# Minibinder design against a bacterial four-helix bundle protein

Target, a bacterial four-helix bundle protein (possibly one domain of it): MKTTTPDTRWKSQDRNTASSPRGGGAAQEERKGPDLSDRLLSFTSNLLGLAGSLPEDRAGGHLAEELLRSGTAAYFRHGEAEGSPSAKEFAEKFRACLTELRVSRRALQLLAKAGLPCDGQAVRTALEEVDILIRIFFSSIRTLENKAAA

Starting design, a 69-residue minibinder: DDDDDEWILSKSEAKSLLKWLKKQAKKLPKKYRKLVKKIISRAKGRMKNGKLSEFFAIVAKGYVEAFVQ

The site spanned a helical face of the target and the loops beside it. Binder helix 3 placed Phe55, Ile58, Val59, Tyr63 and Phe67 along a hydrophobic strip formed by target Leu36, Phe90, Phe94, Ile132, Ile136 and Leu144. Binder helix 2 lay against the target loop from Lys32 to Asp35, and the binder's N-terminal loop reached the region around target Ser86.

All structures and outcomes here were computed by structure prediction, and none was measured in an assay.

Candidate 1. Variant Glu54→Val/Tyr63→Val/Ala66→Arg was predicted to behave as a compromised binder. The model could not place it reliably. Glu54 had formed a salt bridge with target Lys147, Tyr63 had hydrogen-bonded to target Arg39, and Ala66 had rested against target Arg135 and Ile136. Valines cannot make those polar contacts, and an arginine beside Arg135 may be repelled, but the edits were not tested separately.

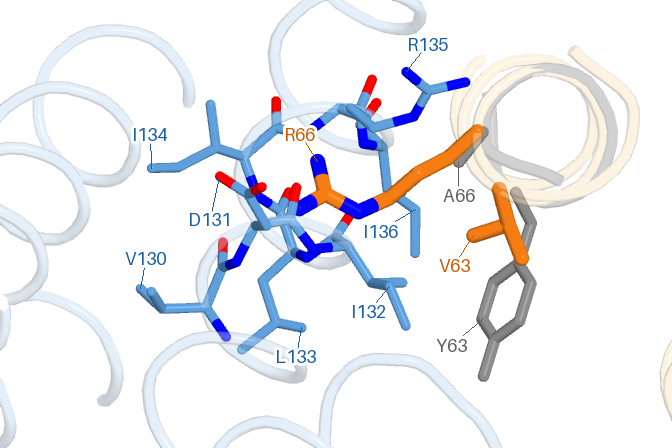
Tyr63→Val and Ala66→Arg laid onto the earlier pose near target Ile132, Arg135 and Ile136, with old side chains gray, new ones orange and target residues blue. Each close-up shows one of several predicted models, with close polar atoms joined by dashes; the description keeps to bonds found in a majority of the models.

Candidate 2. In the Trp7→Met/Phe55→Lys/Ala60→Phe variant, predicted recognition of the target improved, and it became the running best. The pose moved. Lys55 still lay against target Phe90 and added hydrogen bonds to the backbone of target Glu82 and Ser84, a pairing that suits a long aliphatic chain with an amine tip. Met7 kept only the contacts with target Ser86 and Ala87, while position 60 had no stable contact before or after. The gain belonged to the edits as a set.

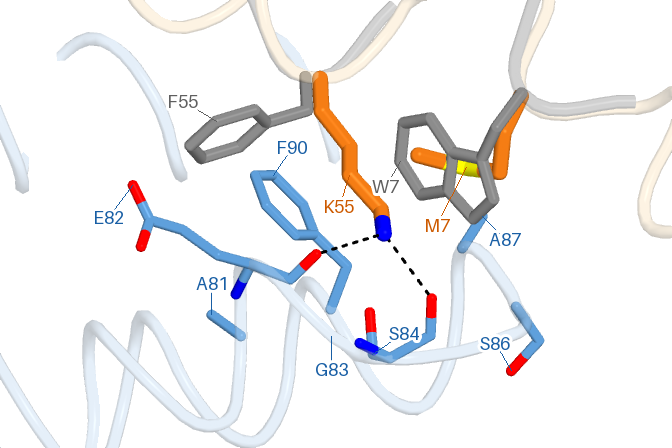
Trp7→Met and Phe55→Lys near target Glu82, Ser84, Ser86, Ala87 and Phe90.

Candidate 3. Carrying Arg46→Phe, the binder was impaired in predicted binding and had no dependable pose. Arg46, in helix 2, had made no lasting contact with the target, so the contacts did not explain the result.

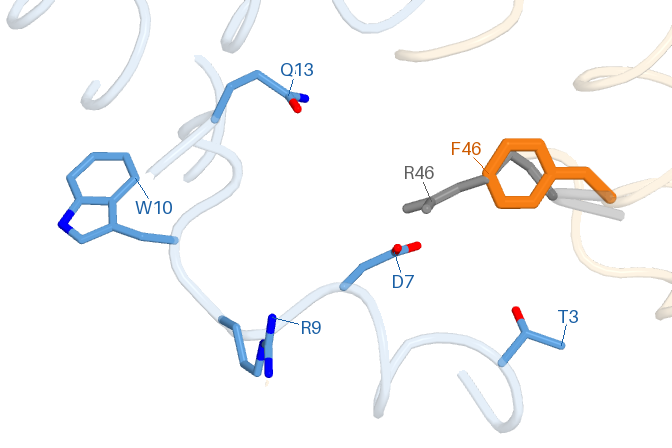
Arg46→Phe near target Asp7, Arg9 and Trp10.

Candidate 4. For predicted binding to the target, Glu13→Pro was detrimental. Neither residue contacted the target consistently, but the binder shifted, and its Arg42 lost a salt bridge to target Asp35 while its Met7 left target Ala87. Proline lacks a backbone amide hydrogen and may have distorted helix 1.

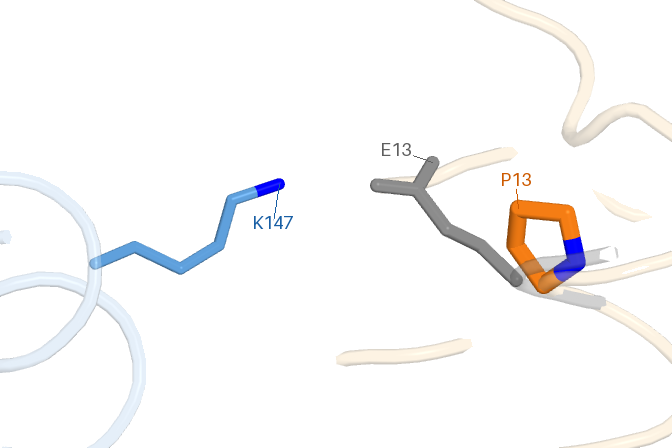
Glu13→Pro near target Lys147.

Candidate 5. Variant Lys55→Trp/Gly62→Gln/Ala66→Val was modelled as a severely compromised binder. No reliable pose emerged. Tryptophan removed the amine that had bonded to the target backbone. Gly62 had only grazed target Ile136, Ser139 and Ser140, and Ala66 had sat against target Arg135 and Ile136. All three replacements added bulk to the binding face of helix 3, so crowding was a plausible cause.

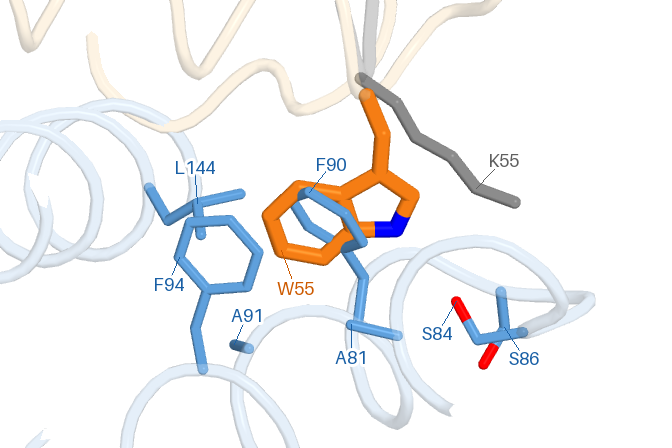
Lys55→Trp laid onto the earlier pose near target Ser84, Phe90 and Phe94.

Candidate 6. In the Tyr63→Ile variant, computed recognition was better than in the running best, which it replaced. Isoleucine gave up hydrogen bonds to target Arg39 and the target Gly33 backbone but kept the packing against target Pro34 and Ile136. The binder settled into a new pose, with its Leu9 on target Trp10 and its Glu13 paired with target Arg9, though also near the like-charged target Asp7. The smaller hydrophobic side chain may have allowed this wider engagement.

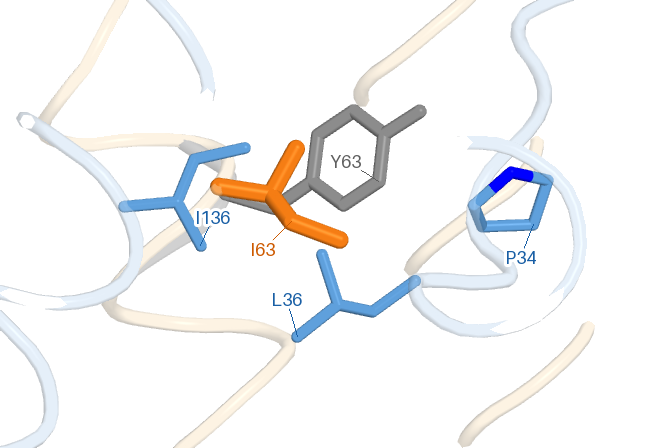
Tyr63→Ile near target Pro34, Leu36 and Ile136.

Candidate 7. Carrying Asp5→Glu, the binder was essentially unchanged in predicted binding, and the edit was not kept. Asp5, in the N-terminal loop, had only brushed target Pro85 and Ser86, and glutamate made no stable contact. Preserving the charge at a peripheral position apparently mattered little.

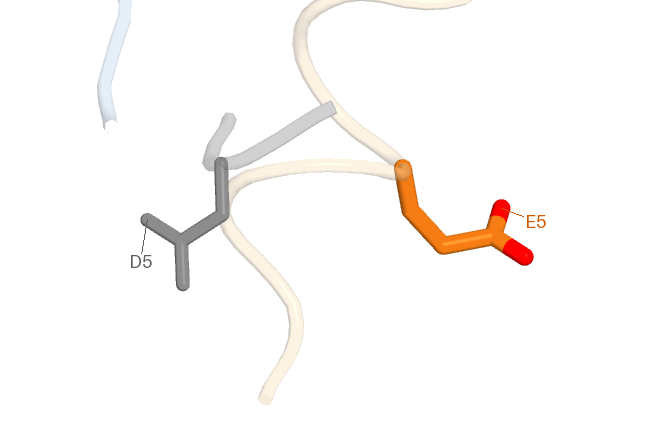
Asp5→Glu, with no target residue close enough to be drawn.

Candidate 8. For predicted binding, Leu35→Phe/Lys55→Ala/Phe67→Gln was strongly detrimental. The model gave no trustworthy pose. Alanine could not reproduce the hydrogen bonds or reach of Lys55, glutamine replaced the ring resting on target Ile132, and phenylalanine added bulk where Leu35 had met target Gly33. Any of these could have contributed.

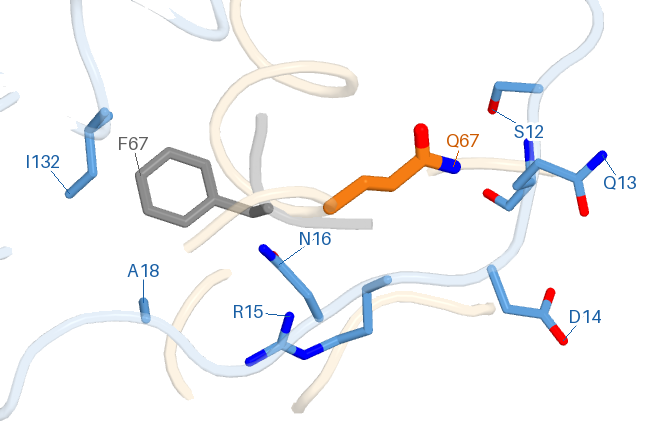
Phe67→Gln laid onto the earlier pose near target Gln13, Arg15 and Ile132.

Candidate 9. Variant Leu28→Phe was predicted to be a weaker binder. This loop position had no persistent target contact with either side chain. The pose nevertheless changed, separating binder Leu9 from target Trp10 and binder Glu13 from target Arg9. The effect was presumably indirect, perhaps through the binder's own packing.

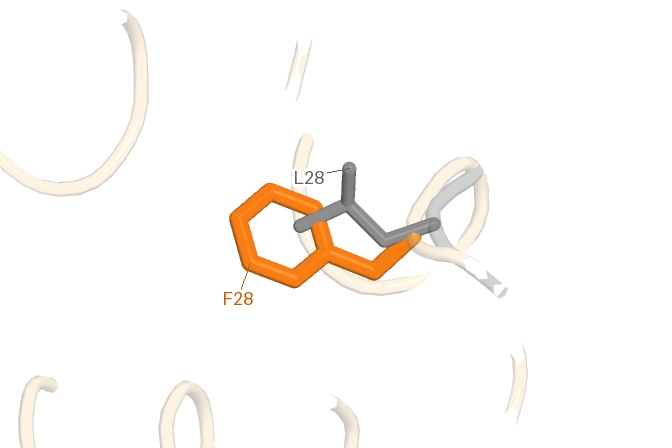
Leu28→Phe, with no target residue close enough to be drawn.

Candidate 10. In the Asp4→Pro/Lys27→Gly/Glu65→Lys variant, modelled recognition was far poorer than in the running best. Its placement was uncertain. Glu65 had hydrogen-bonded to target Ser139, whereas Asp4 had been marginal to the interface and Lys27 outside it. A positive charge near target Arg142 or a helix-weakening glycine in helix 1 might have been responsible.

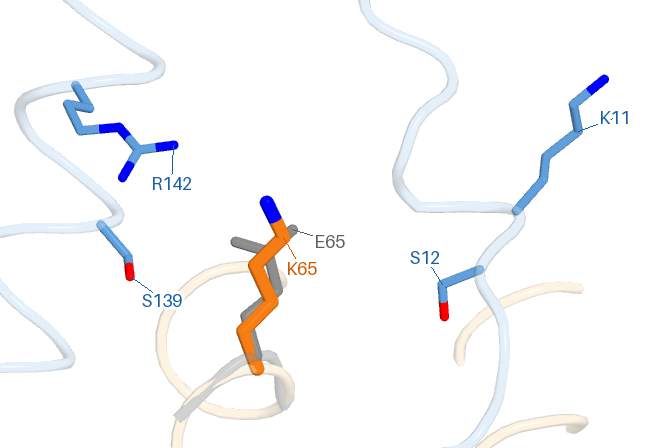
Glu65→Lys near target Lys11, Ser139 and Arg142.

Candidate 11. Carrying Val59→Thr, the binder improved in predicted binding and became the running best. Threonine, similar in shape to valine, kept the packing on target Leu36 and Phe94. The differences lay elsewhere: binder Ser16 bonded to target Asp7, binder Lys38 to the target Lys32 backbone, and binder Arg46 paired with target Asp35. Binder Glu13 also moved away from target Asp7. The new hydroxyl had no evident target partner, so a subtle repositioning may have produced the gain.

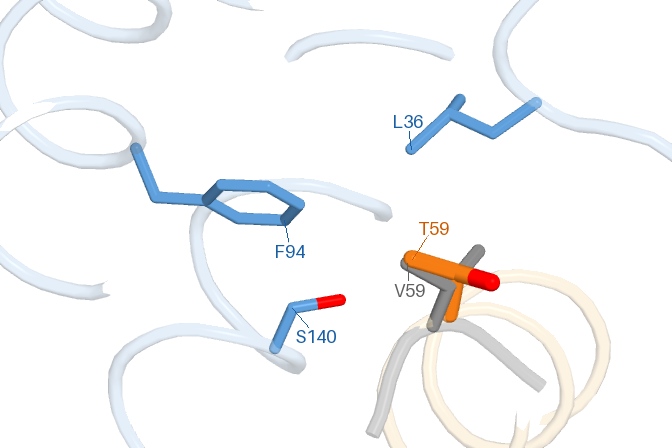
Val59→Thr near target Leu36, Phe94 and Ser140.

Candidate 12. For computed binding, Leu17→Phe/Lys51→Gly/Ile58→Val was highly detrimental. Leu17 had packed on target Trp10, and phenylalanine did not. Val58 stayed against target Ser140 and Leu144 but no longer reached target Phe90, and loop position 51 remained out of contact. Binder Ser16 also lost its bond to target Asp7, suggesting a loosened helix 1, although no single edit could be blamed.

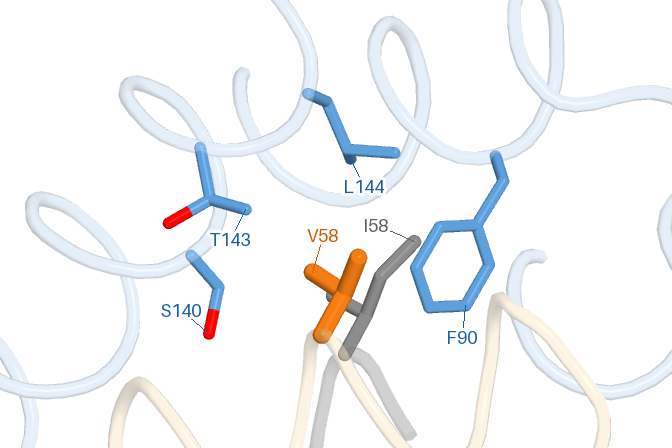
Ile58→Val near target Phe90, Ser140 and Leu144.

Candidate 13. Variant Ile58→Val/Phe67→Tyr/Val68→Ser was predicted to be an improved binder and was carried forward as the running best. Tyr67 preserved the ring's packing on target Pro21, Glu29 and Ile132, and its hydroxyl added hydrogen bonds to target Glu29 and Arg39. That was a plausible source of the gain, though it was not isolated. Ser68 remained peripheral, and the salt bridge from binder Arg46 disappeared. Val58 again lost target Phe90, which suggested that the other edits had driven the decline in candidate 12.

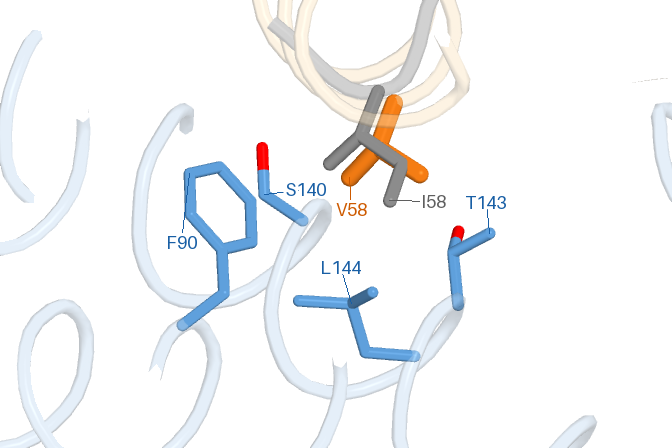
Ile58→Val near target Phe90, Ser140, Thr143 and Leu144.

Candidate 14. In the Lys38→Gln variant, predicted recognition was much poorer than in the running best. Lys38, in helix 2, had hydrogen-bonded to the backbone of target Glu30 and Lys32. The shorter, neutral glutamine kept only the packing on target Pro34. The binder shifted, and its Leu9 and Glu13 lost contacts with target Trp10 and Pro6. The lysine's amine therefore appeared to anchor the pose.

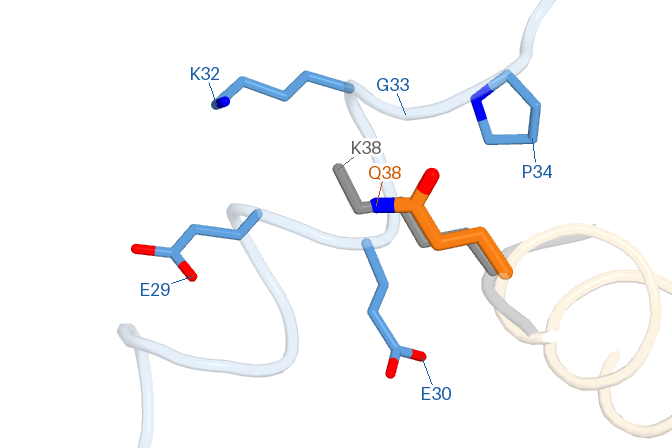
Lys38→Gln near target Glu30, Lys32 and Pro34.

Candidate 15. Carrying Glu6→Lys, the binder was expected to bind less well. Glu6 had made a backbone hydrogen bond with target Lys147, whereas lysine merely skimmed target Pro85. In the altered pose, binder Met7 left target Phe90 and binder Leu9 left target Trp10. Repulsion from Lys147 may have displaced the loop.

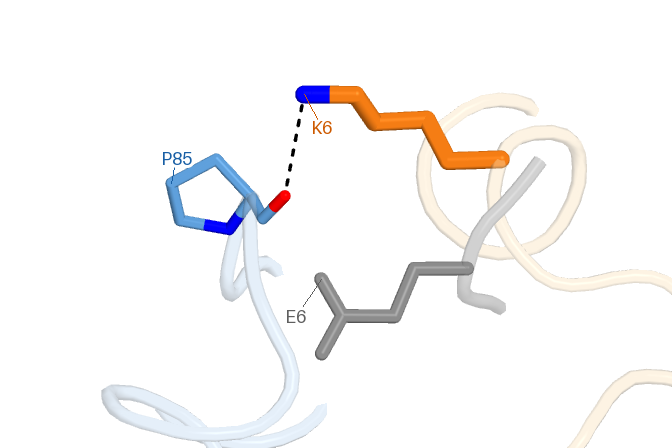
Glu6→Lys near target Pro85.

Candidate 16. For predicted binding, Glu6→Lys/Lys38→Gln/Arg42→Glu was very damaging. It combined two individually unfavorable edits with a charge reversal in helix 2. Arg42 had packed on target Pro34 and paired with target Asp35, and glutamate did neither. The hydrogen bonds from positions 6 and 38 were also lost. Since Lys38→Gln alone caused a large decline, the share due to Arg42→Glu was unclear.

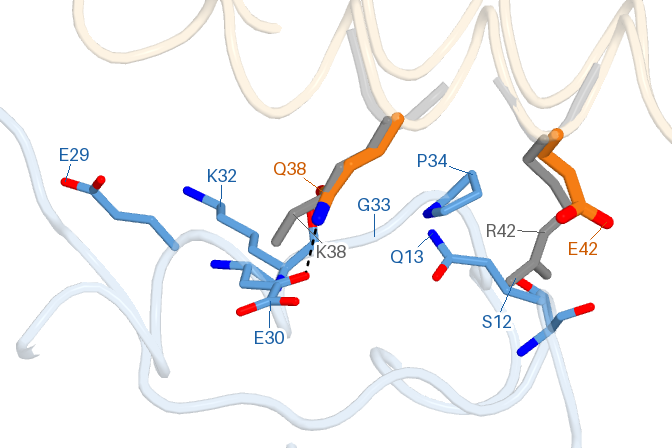
Lys38→Gln and Arg42→Glu near target Glu30, Lys32 and Pro34.

Candidate 17. Variant Lys61→His was modelled as roughly equivalent to the running best and was not adopted. Histidine kept the packing on target Trp10 but lost the hydrogen bond to target Thr143, and binder Glu65 lost its bonds to target Gln13 and Ser139. These polar contacts seemed dispensable here, perhaps because Trp10 stayed covered.

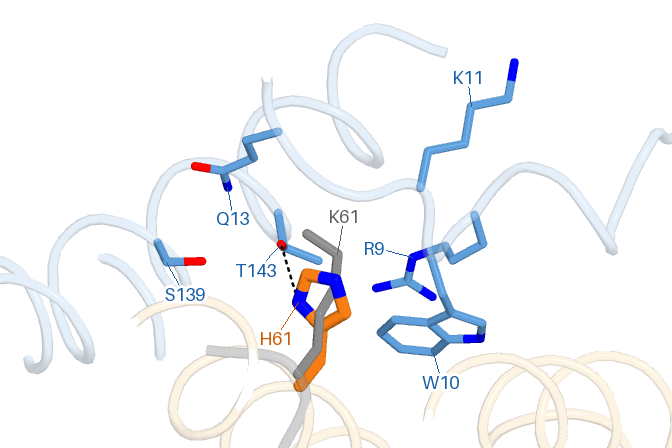
Lys61→His near target Trp10, Gln13, Ser139 and Thr143.

Candidate 18. In the Glu6→Gln/Leu17→Met/Lys61→Glu variant, computed recognition fell far below that of the running best. Neither Met17 nor Glu61 retained its predecessor's packing on target Trp10, and binder Leu9 lost it too as the pose moved. Gln6 lay on target Pro85 instead of bonding to target Lys147. Uncovering the tryptophan was a likely contributor, but the edits could not be separated.

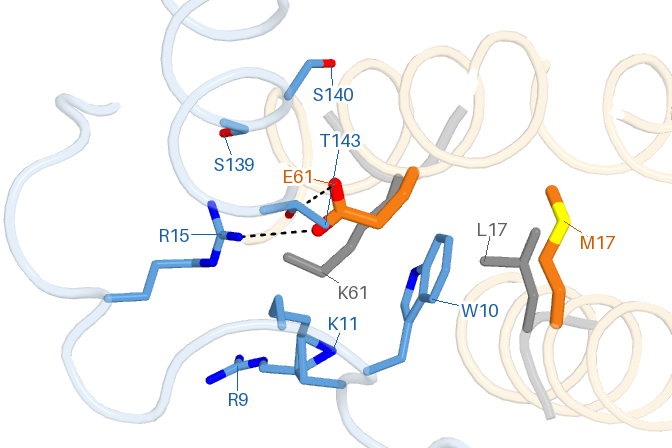
Lys61→Glu and Leu17→Met near target Arg9, Trp10 and Thr143.

Candidate 19. Carrying Glu13→Tyr/Lys38→Met/Arg42→Asn, the binder was greatly impaired in predicted binding. Tyr13 lost the salt bridge to target Arg9, and Asn42 lost the one to target Asp35. Met38 packed on target Trp10 and Pro34 but had no amine for the loop backbone. Hydrophobic contact apparently did not compensate for removing these charged groups together.

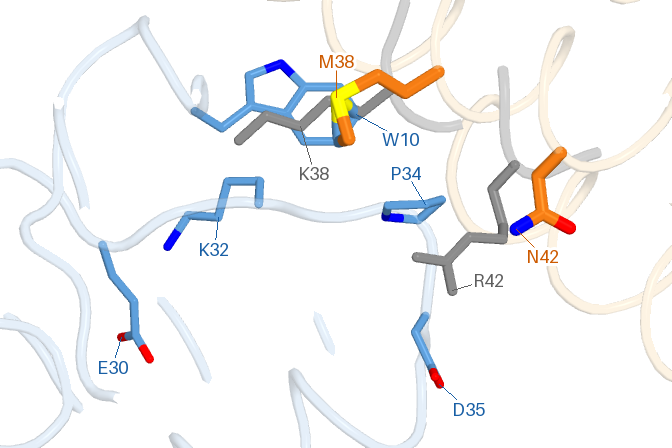
Lys38→Met and Arg42→Asn near target Trp10, Glu30, Lys32, Pro34 and Asp35.

The best design overall was candidate 13, which carried Trp7→Met/Phe55→Lys/Ile58→Val/Val59→Thr/Ala60→Phe/Tyr63→Ile/Phe67→Tyr/Val68→Ser. It was predicted to bind far better than the starting design, with a confidently modelled interface.

Final design: DDDDDEMILSKSEAKSLLKWLKKQAKKLPKKYRKLVKKIISRAKGRMKNGKLSEKFAVTFKGIVEAYSQ

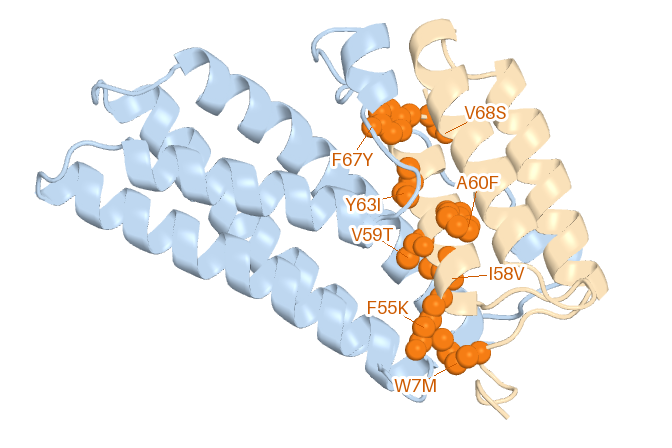
The whole final complex, with the target pale blue, the binder pale orange and the side chains that differ from the start as orange spheres.

The predictions favored compact side chains along the middle of binder helix 3: Val58 on target Leu144, Thr59 on target Leu36 and Phe94, Ile63 on target Leu36 and Ile136, and the original Ala66 on target Arg135 and Ile136. At the ends of this strip, they favored residues that both pack and hydrogen-bond, with Lys55 across target Phe90 and Tyr67 across target Ile132. The evidence for positions 55, 58, 66 and 67 came only from combined edits.

Around the strip, the predictions favored lysine at binder position 38 to hold the target loop backbone, and glutamate at position 6 beside target Lys147. They also favored keeping the salt bridges from binder Glu13 and Arg42 to target Arg9 and Asp35, and keeping target Trp10 enclosed by binder Leu9, Leu17, Trp20, Ala57 and Lys61, although histidine was tolerated at 61. They disfavored neutral replacements for Lys38, lysine at position 6, proline at 13, and phenylalanine at 28 or 46, even though those last two positions had no stable target contact when edited.